The target was a prepilin-type N-terminal cleavage/methylation domain-containing protein from an unclassified Synechococcus.

Target sequence: MTLSEVLVSAVILAISTQTSLHSWSRITATSQRQTALQRALLQADQQLLAARRLLRRSPAAGCALSPEHLDQQLAPLLPQTPGLQRSWQQDPLAGGLWLRVAVEAGADQPPLQRRLLLTAAGLGLCSPAQA

Starting minibinder sequence: SFHFLYDLLGFSLFVQAGYRAIQRALDDLEEENNEDNDDENAEEQRYRFREVQNAIRGFQERVLRKLVKYFREFFEFLEDALHN

All structures and effects on binding were derived from computed predictions, and none was measured.

The first step was Q60R in the binder's second helix, where Q60 rested against target W24. Versus the starting design, the variant was predicted to bind about equally well and was not kept. R60 still lay against target W24, while binder F59 replaced L64 as another partner of that ring. The methylene groups of glutamine and arginine probably offered it similar surfaces.

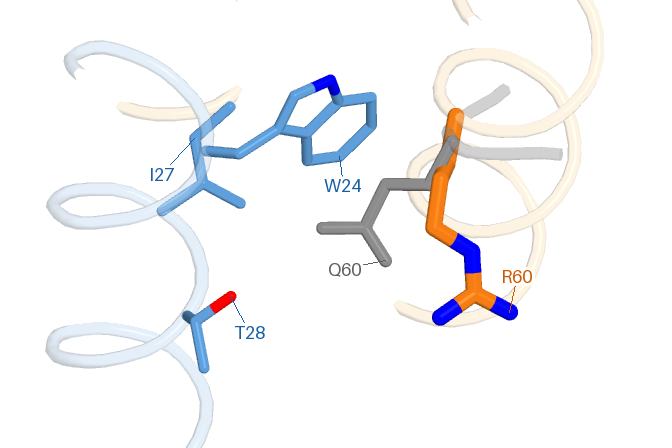
Binder Q60R near target W24, I27 and T28, with the old side chain gray, the new one orange and target residues blue. Dashes in these pictures mark polar contacts in a single prediction; some don't hold up in repeat predictions, and the text doesn't count them.

Step 2 was L67F, also in the second helix, where leucine only grazed target T17 and S20. Once the swap was introduced, the modelled interaction strengthened, and this variant became the incumbent. F67 packed against target S16, T17 and S20. Binder Q16 gained a hydrogen bond to target T19 and binder Y19 reached target S20, although binder L64 left target W24. The larger ring likely filled space over these small side chains that leucine had left open.

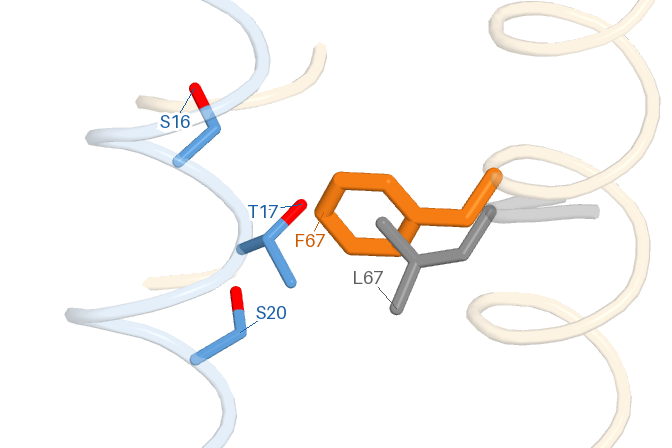
Binder L67F beside target S16, T17 and S20.

Step 3 combined F4T, R46S and F67S. Binder F4 had touched target S9, R46 had skimmed target Q38 and L42, and F67 had covered target S16, T17 and S20. With these swaps, predicted engagement was severely impaired, and the incumbent stood. The variant could not be placed reliably on the target. Losing both aromatic rings was a plausible cause, but no swap was tested alone.

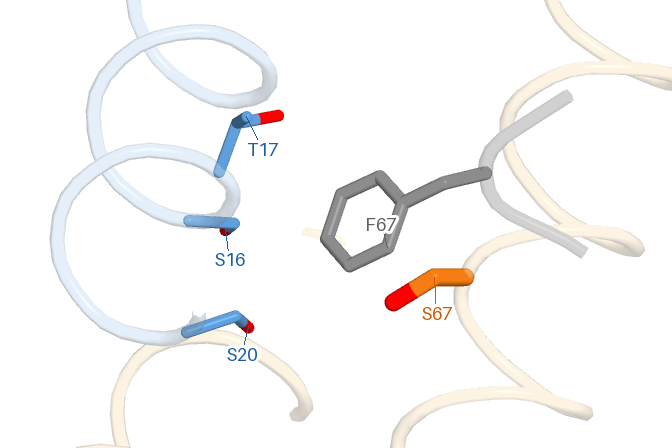
Binder F67S with target S16, T17 and S20.

Step 4 paired S1R with Q16N. Binder S1 had lain at the edge of contact with target M1 and E5, while Q16, in the first helix, hydrogen-bonded to target T19 and S23. By the model's reckoning, the variant was a weaker binder than the incumbent, and it was dropped. R1 found no lasting partner, and N16 lost both bonds, only brushing target T19. Asparagine was probably too short to span the gap, although S1R could also have contributed.

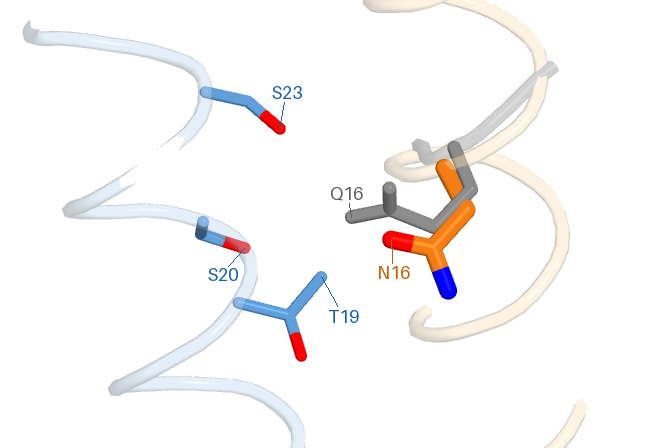
Binder Q16N near target T19, S20 and S23.

Step 5, N84Q, changed the binder's C-terminal residue, which had no consistent contact with the target. The computed verdict on binding was steady, and the swap was not adopted. Q84 also stayed clear of the target, presumably leaving its extra length unused.

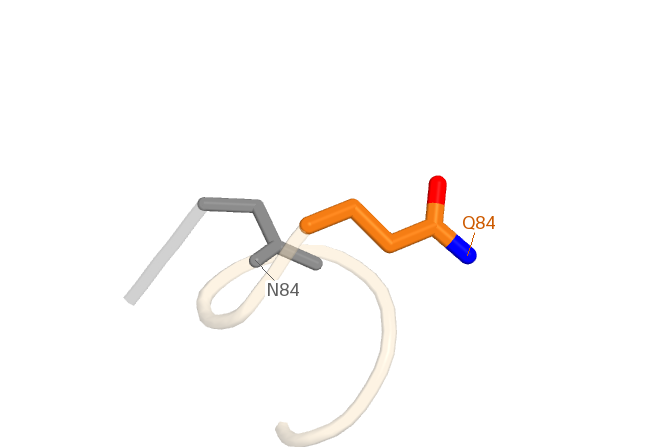
Binder N84Q, with no target residue near enough to be drawn.

Step 6 introduced L26G, Q53H and Y70R. Binder L26, in the first helix, had leaned on target T30. In the second helix, Q53 had hydrogen-bonded to target T35 and Y70 had grazed target L13. Versus the incumbent, the variant was predicted to bind far worse and was discarded. No dependable bound arrangement emerged. Glycine may have removed packing and loosened the helix, but its effect could not be separated from those of the other swaps.

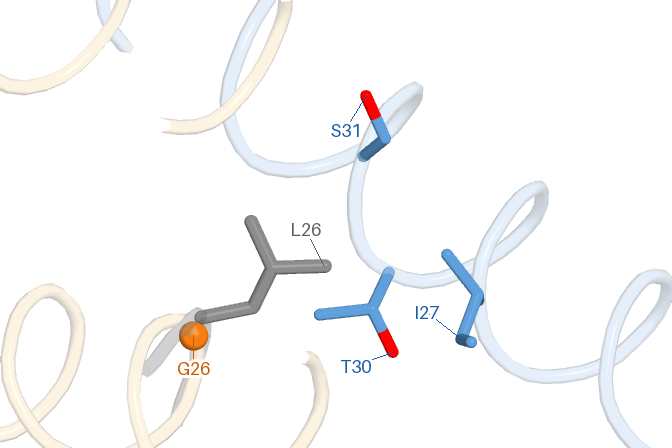
Binder L26G, laid onto the earlier design's pose, with target I27, T30 and S31.

Step 7 was F2H, at the start of the binder's first helix, where F2 made marginal contact with target E5. With histidine in place, the predicted interaction persisted essentially unaltered, and the incumbent remained. H2 was similarly peripheral to target E5, which likely explained the tolerance. A hydrogen bond from binder N33 to target Q34 appeared without evident benefit.

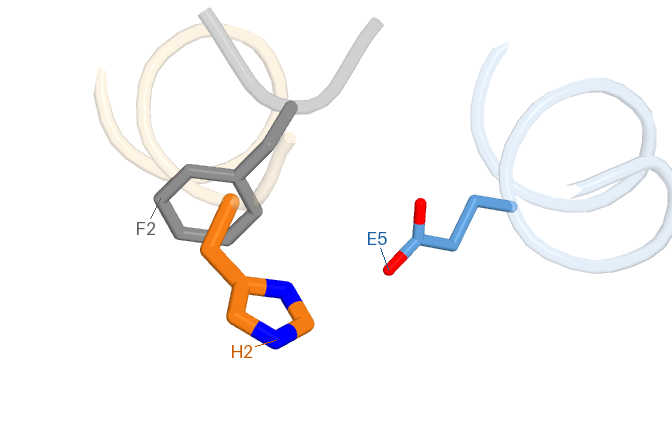
Binder F2H beside target E5.

Step 8, L29K, replaced a first-helix leucine that had no regular target partner. When the binder took on lysine, its modelled engagement was preserved, and the swap was not retained. K29 only skimmed target Q34, apparently too lightly to matter. Elsewhere, the backbone of binder L26 bonded to target Q34, while binder Y19 lost its packing against target I27.

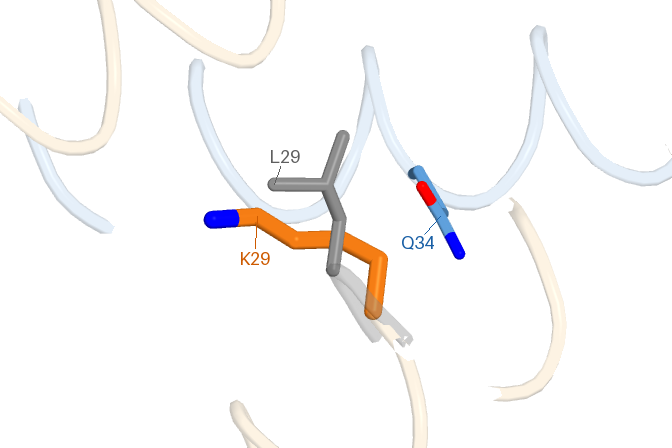
Binder L29K beside target Q34.

Step 9 combined V15I, E30H and F49H. Binder V15 had brushed target S20, E30 had formed a salt bridge with target R33, and F49 had lain against target Q34 and T35. The model rated this variant a much weaker binder than the incumbent, and it was rejected. Its position on the target was too uncertain for contacts to be assigned. Removing an acidic partner for target R33 together with a hydrophobic ring may have been responsible, though the individual effects were unresolved.

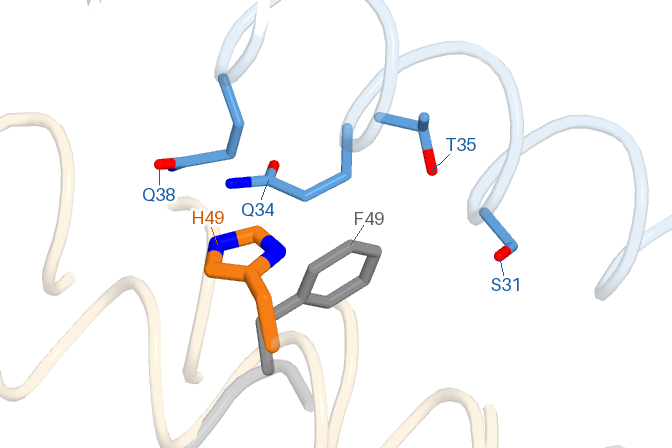
Binder F49H, laid onto the earlier design's pose, with target S31, Q34, T35 and Q38.

Step 10 made the second-helix swaps F49Q and F74W. Binder F49 had contacted target Q34 and T35, and F74 had sat against target V6, S9, A10 and L13. The verdict on predicted binding was little change, and neither swap was carried forward. Q49 packed against target Q34 and Q38. W74 kept the same neighbours and added hydrogen bonds to target S9 and the backbone of V6. Those bonds may have merely repaid the cost of burying polar groups, or the swaps may have offset each other.

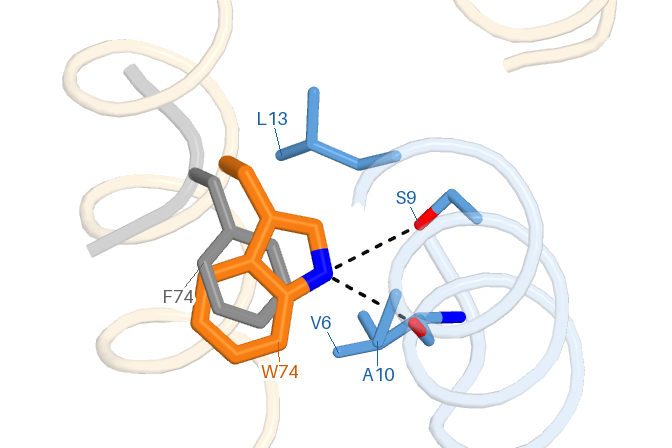
Binder F74W among target V6, S9, A10 and L13.

Step 11 was A81S, near the end of the binder's second helix, where alanine scarcely reached target V6. Against the incumbent, it was computed to bind about equally well and was set aside. S81 hydrogen-bonded to the backbone of target M1, but a bond at a chain end probably offered little advantage over bonding to water.

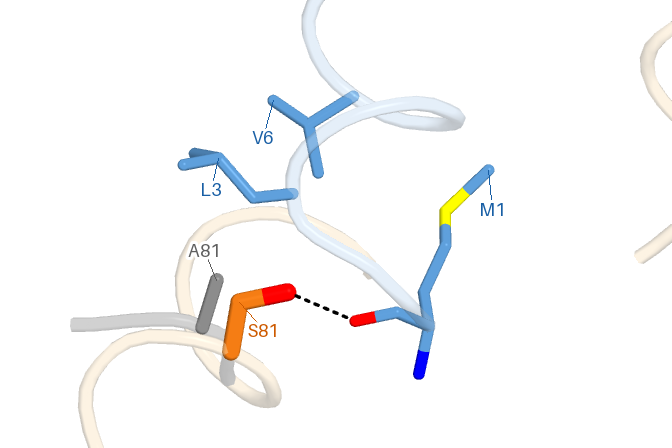
Binder A81S near target M1, L3 and V6.

Step 12 paired N34R with I56Q. Binder N34, late in the first helix, had lacked a stable target contact, whereas I56 in the second helix touched target I27. Once both swaps were introduced, the predicted interaction strengthened, giving a new incumbent. R34 lay against target L37 and P110 and hydrogen-bonded to Q109 and the backbones of P110 and P111. Binder Q56 still touched target I27, while binder Q16 lost its bond to target T19. Arginine's reach into the target loop suggested an explanation, but neither swap was isolated.

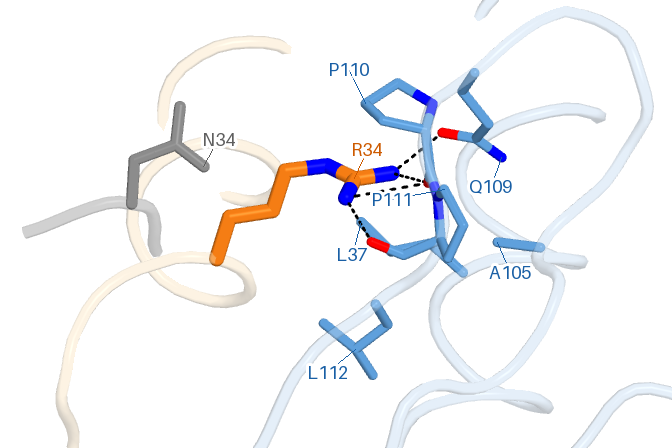
Binder N34R with target L37, A105, Q109, P110, P111 and L112.

Step 13 comprised F49L, Q60S and F74L. Binder F49 had packed against target Q34, T35 and Q38, Q60 against target W24, and F74 against target V6, S9, A10 and L13. With these swaps, engagement was expected to be preserved, and the incumbent was unchanged. L49 retained only target Q34, S60 hardly reached target W24, and L74 kept all its partners. Binder L26 and E30 gained hydrogen bonds to target Q34. Leucine apparently supplied enough nonpolar surface, although the new bonds may have masked some loss.

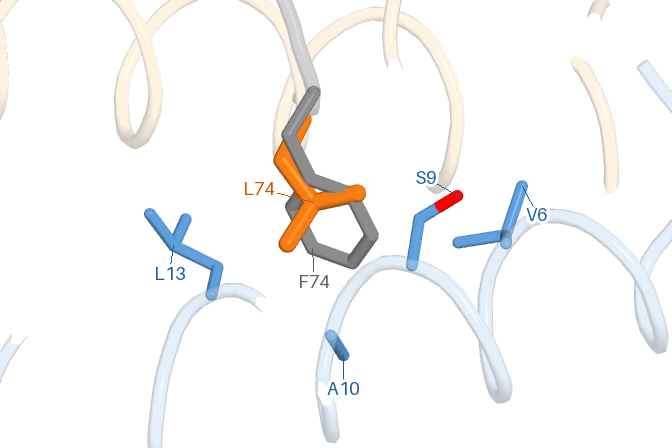
Binder F74L among target V6, S9, A10 and L13.

Step 14 was N37E, in the loop joining the binder's helices, where asparagine had no persistent target contact. By the model's reckoning, the variant was a stronger binder, and it replaced the incumbent. E37 formed a salt bridge with target R100, packed against Q113, and used its backbone to hydrogen-bond to target R114 and the backbone of R115. Neighbouring binder D38 gained a salt bridge with target R115. The added negative charge likely helped settle this acidic loop against the target's basic strands.

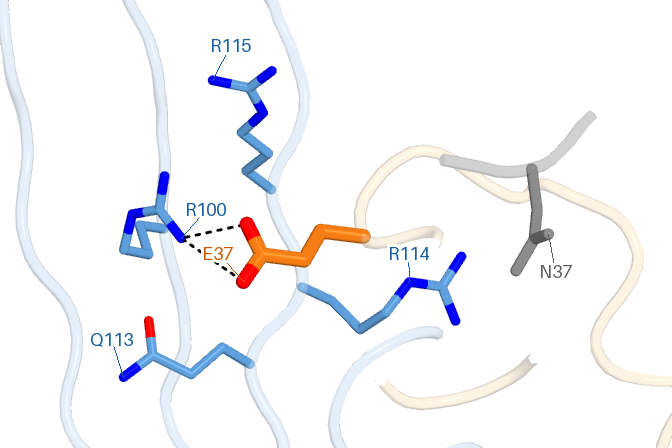
Binder N37E with target R100, Q113, R114 and R115, the old binder laid onto the new pose.

Step 15, Q60E, returned to the binder glutamine resting on target W24. The computed binding verdict was steady, so Q60 stayed. E60 kept the packing and added a hydrogen bond to target W24. Together with the arginine and serine variants, this suggested that the position was fairly indifferent to charge and length.

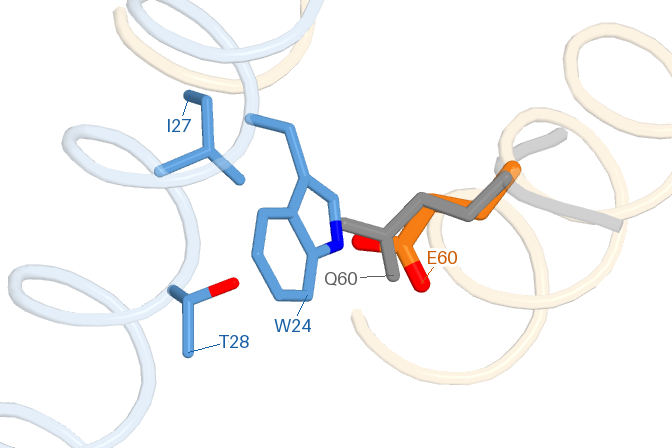
Binder Q60E near target W24, I27 and T28.

Step 16 applied F2H to the current incumbent, in which binder F2 had no sustained target contact. The variant was predicted to bind about as well as the incumbent and was not kept. H2 only grazed target E5, again consistent with a position on the fringe of the interface.

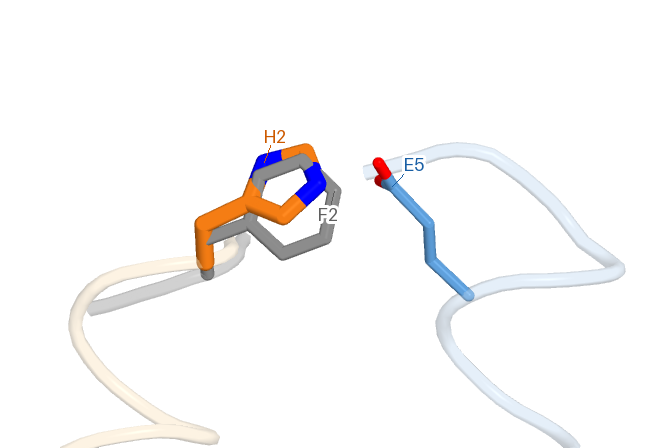
Binder F2H near target E5.

Step 17 combined L26Y, F49L and L78F. Binder L26 had rested on target T30 and S31, F49 had contacted target Q34, T35 and Q38, and L78 had lightly touched target V6. Once these swaps were introduced, the modelled interaction strengthened, and all were carried forward. Y26 spread across target I27, T30, S31 and Q34 and hydrogen-bonded to S31. L49 kept target Q34 and Q38, while F78 remained marginal at target V6. Binder E40 gained a salt bridge with target R52, and binder E30 and A42 gained hydrogen bonds to target Q34 and Q38, respectively. Tyrosine's broad ring and hydroxyl plausibly suited this partly polar patch, but the gain could be assigned only to the combination.

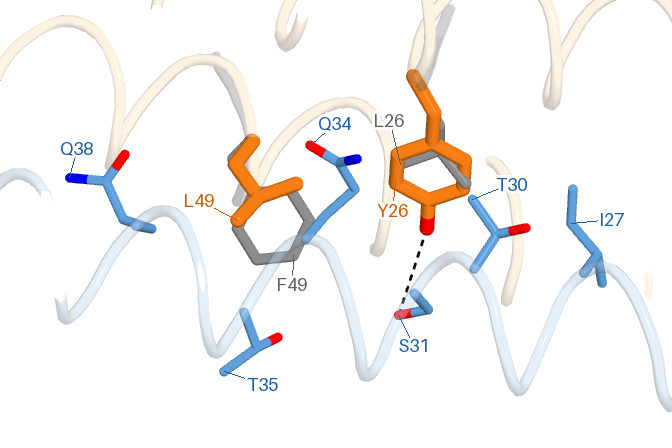
Binder L26Y and F49L with target I27, T30, S31, Q34, T35 and Q38.

This variant was the best design overall and was predicted to bind far better than the start, with a confidently modelled interface. It carried L26Y, N34R, N37E, F49L, I56Q, L67F and L78F.

Final binder sequence: SFHFLYDLLGFSLFVQAGYRAIQRAYDDLEEENREDEDDENAEEQRYRLREVQNAQRGFQERVLRKFVKYFREFFEFFEDALHN

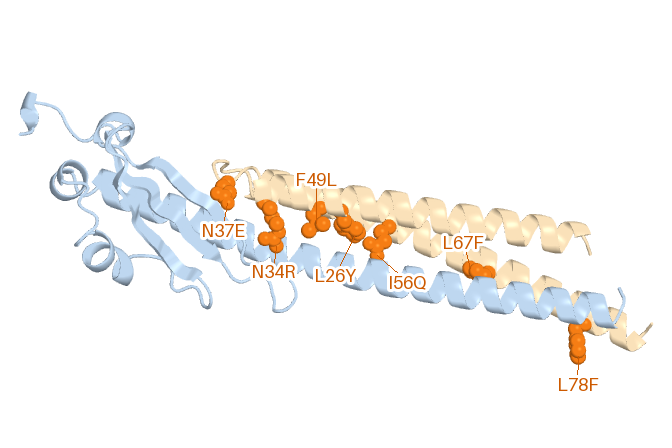
The whole final complex, with the target pale blue, the binder pale orange and side chains that differ from the start as orange spheres.

Overall, the predictions favored a binder that covered the target's long helix and also reached its loop and strands. The clearest preferences, each isolated by a single swap, were phenylalanine at binder position 67, over target S16, T17 and S20, and glutamate at 37, beside target R100. Combined swaps supported a long hydrogen-bond donor, R34, at the target's Q109–P111 loop and a hydroxyl-bearing ring, Y26, at target S31. Binder F4, L5, L8, Y19, F71 and F74 supplied further packing, and glutamine's reach appeared useful at 16. Binder positions 49 and 74 accepted leucine, and 60 tolerated varied polar residues.

The predictions disfavored combinations that replaced the binder's packing residues at 4, 26 or 67 with small ones, shortened Q16, or put histidine at both 30 and 49. Swaps at binder positions 2, 81 and 84, and a lone added hydrogen bond at 60, brought no predicted gain.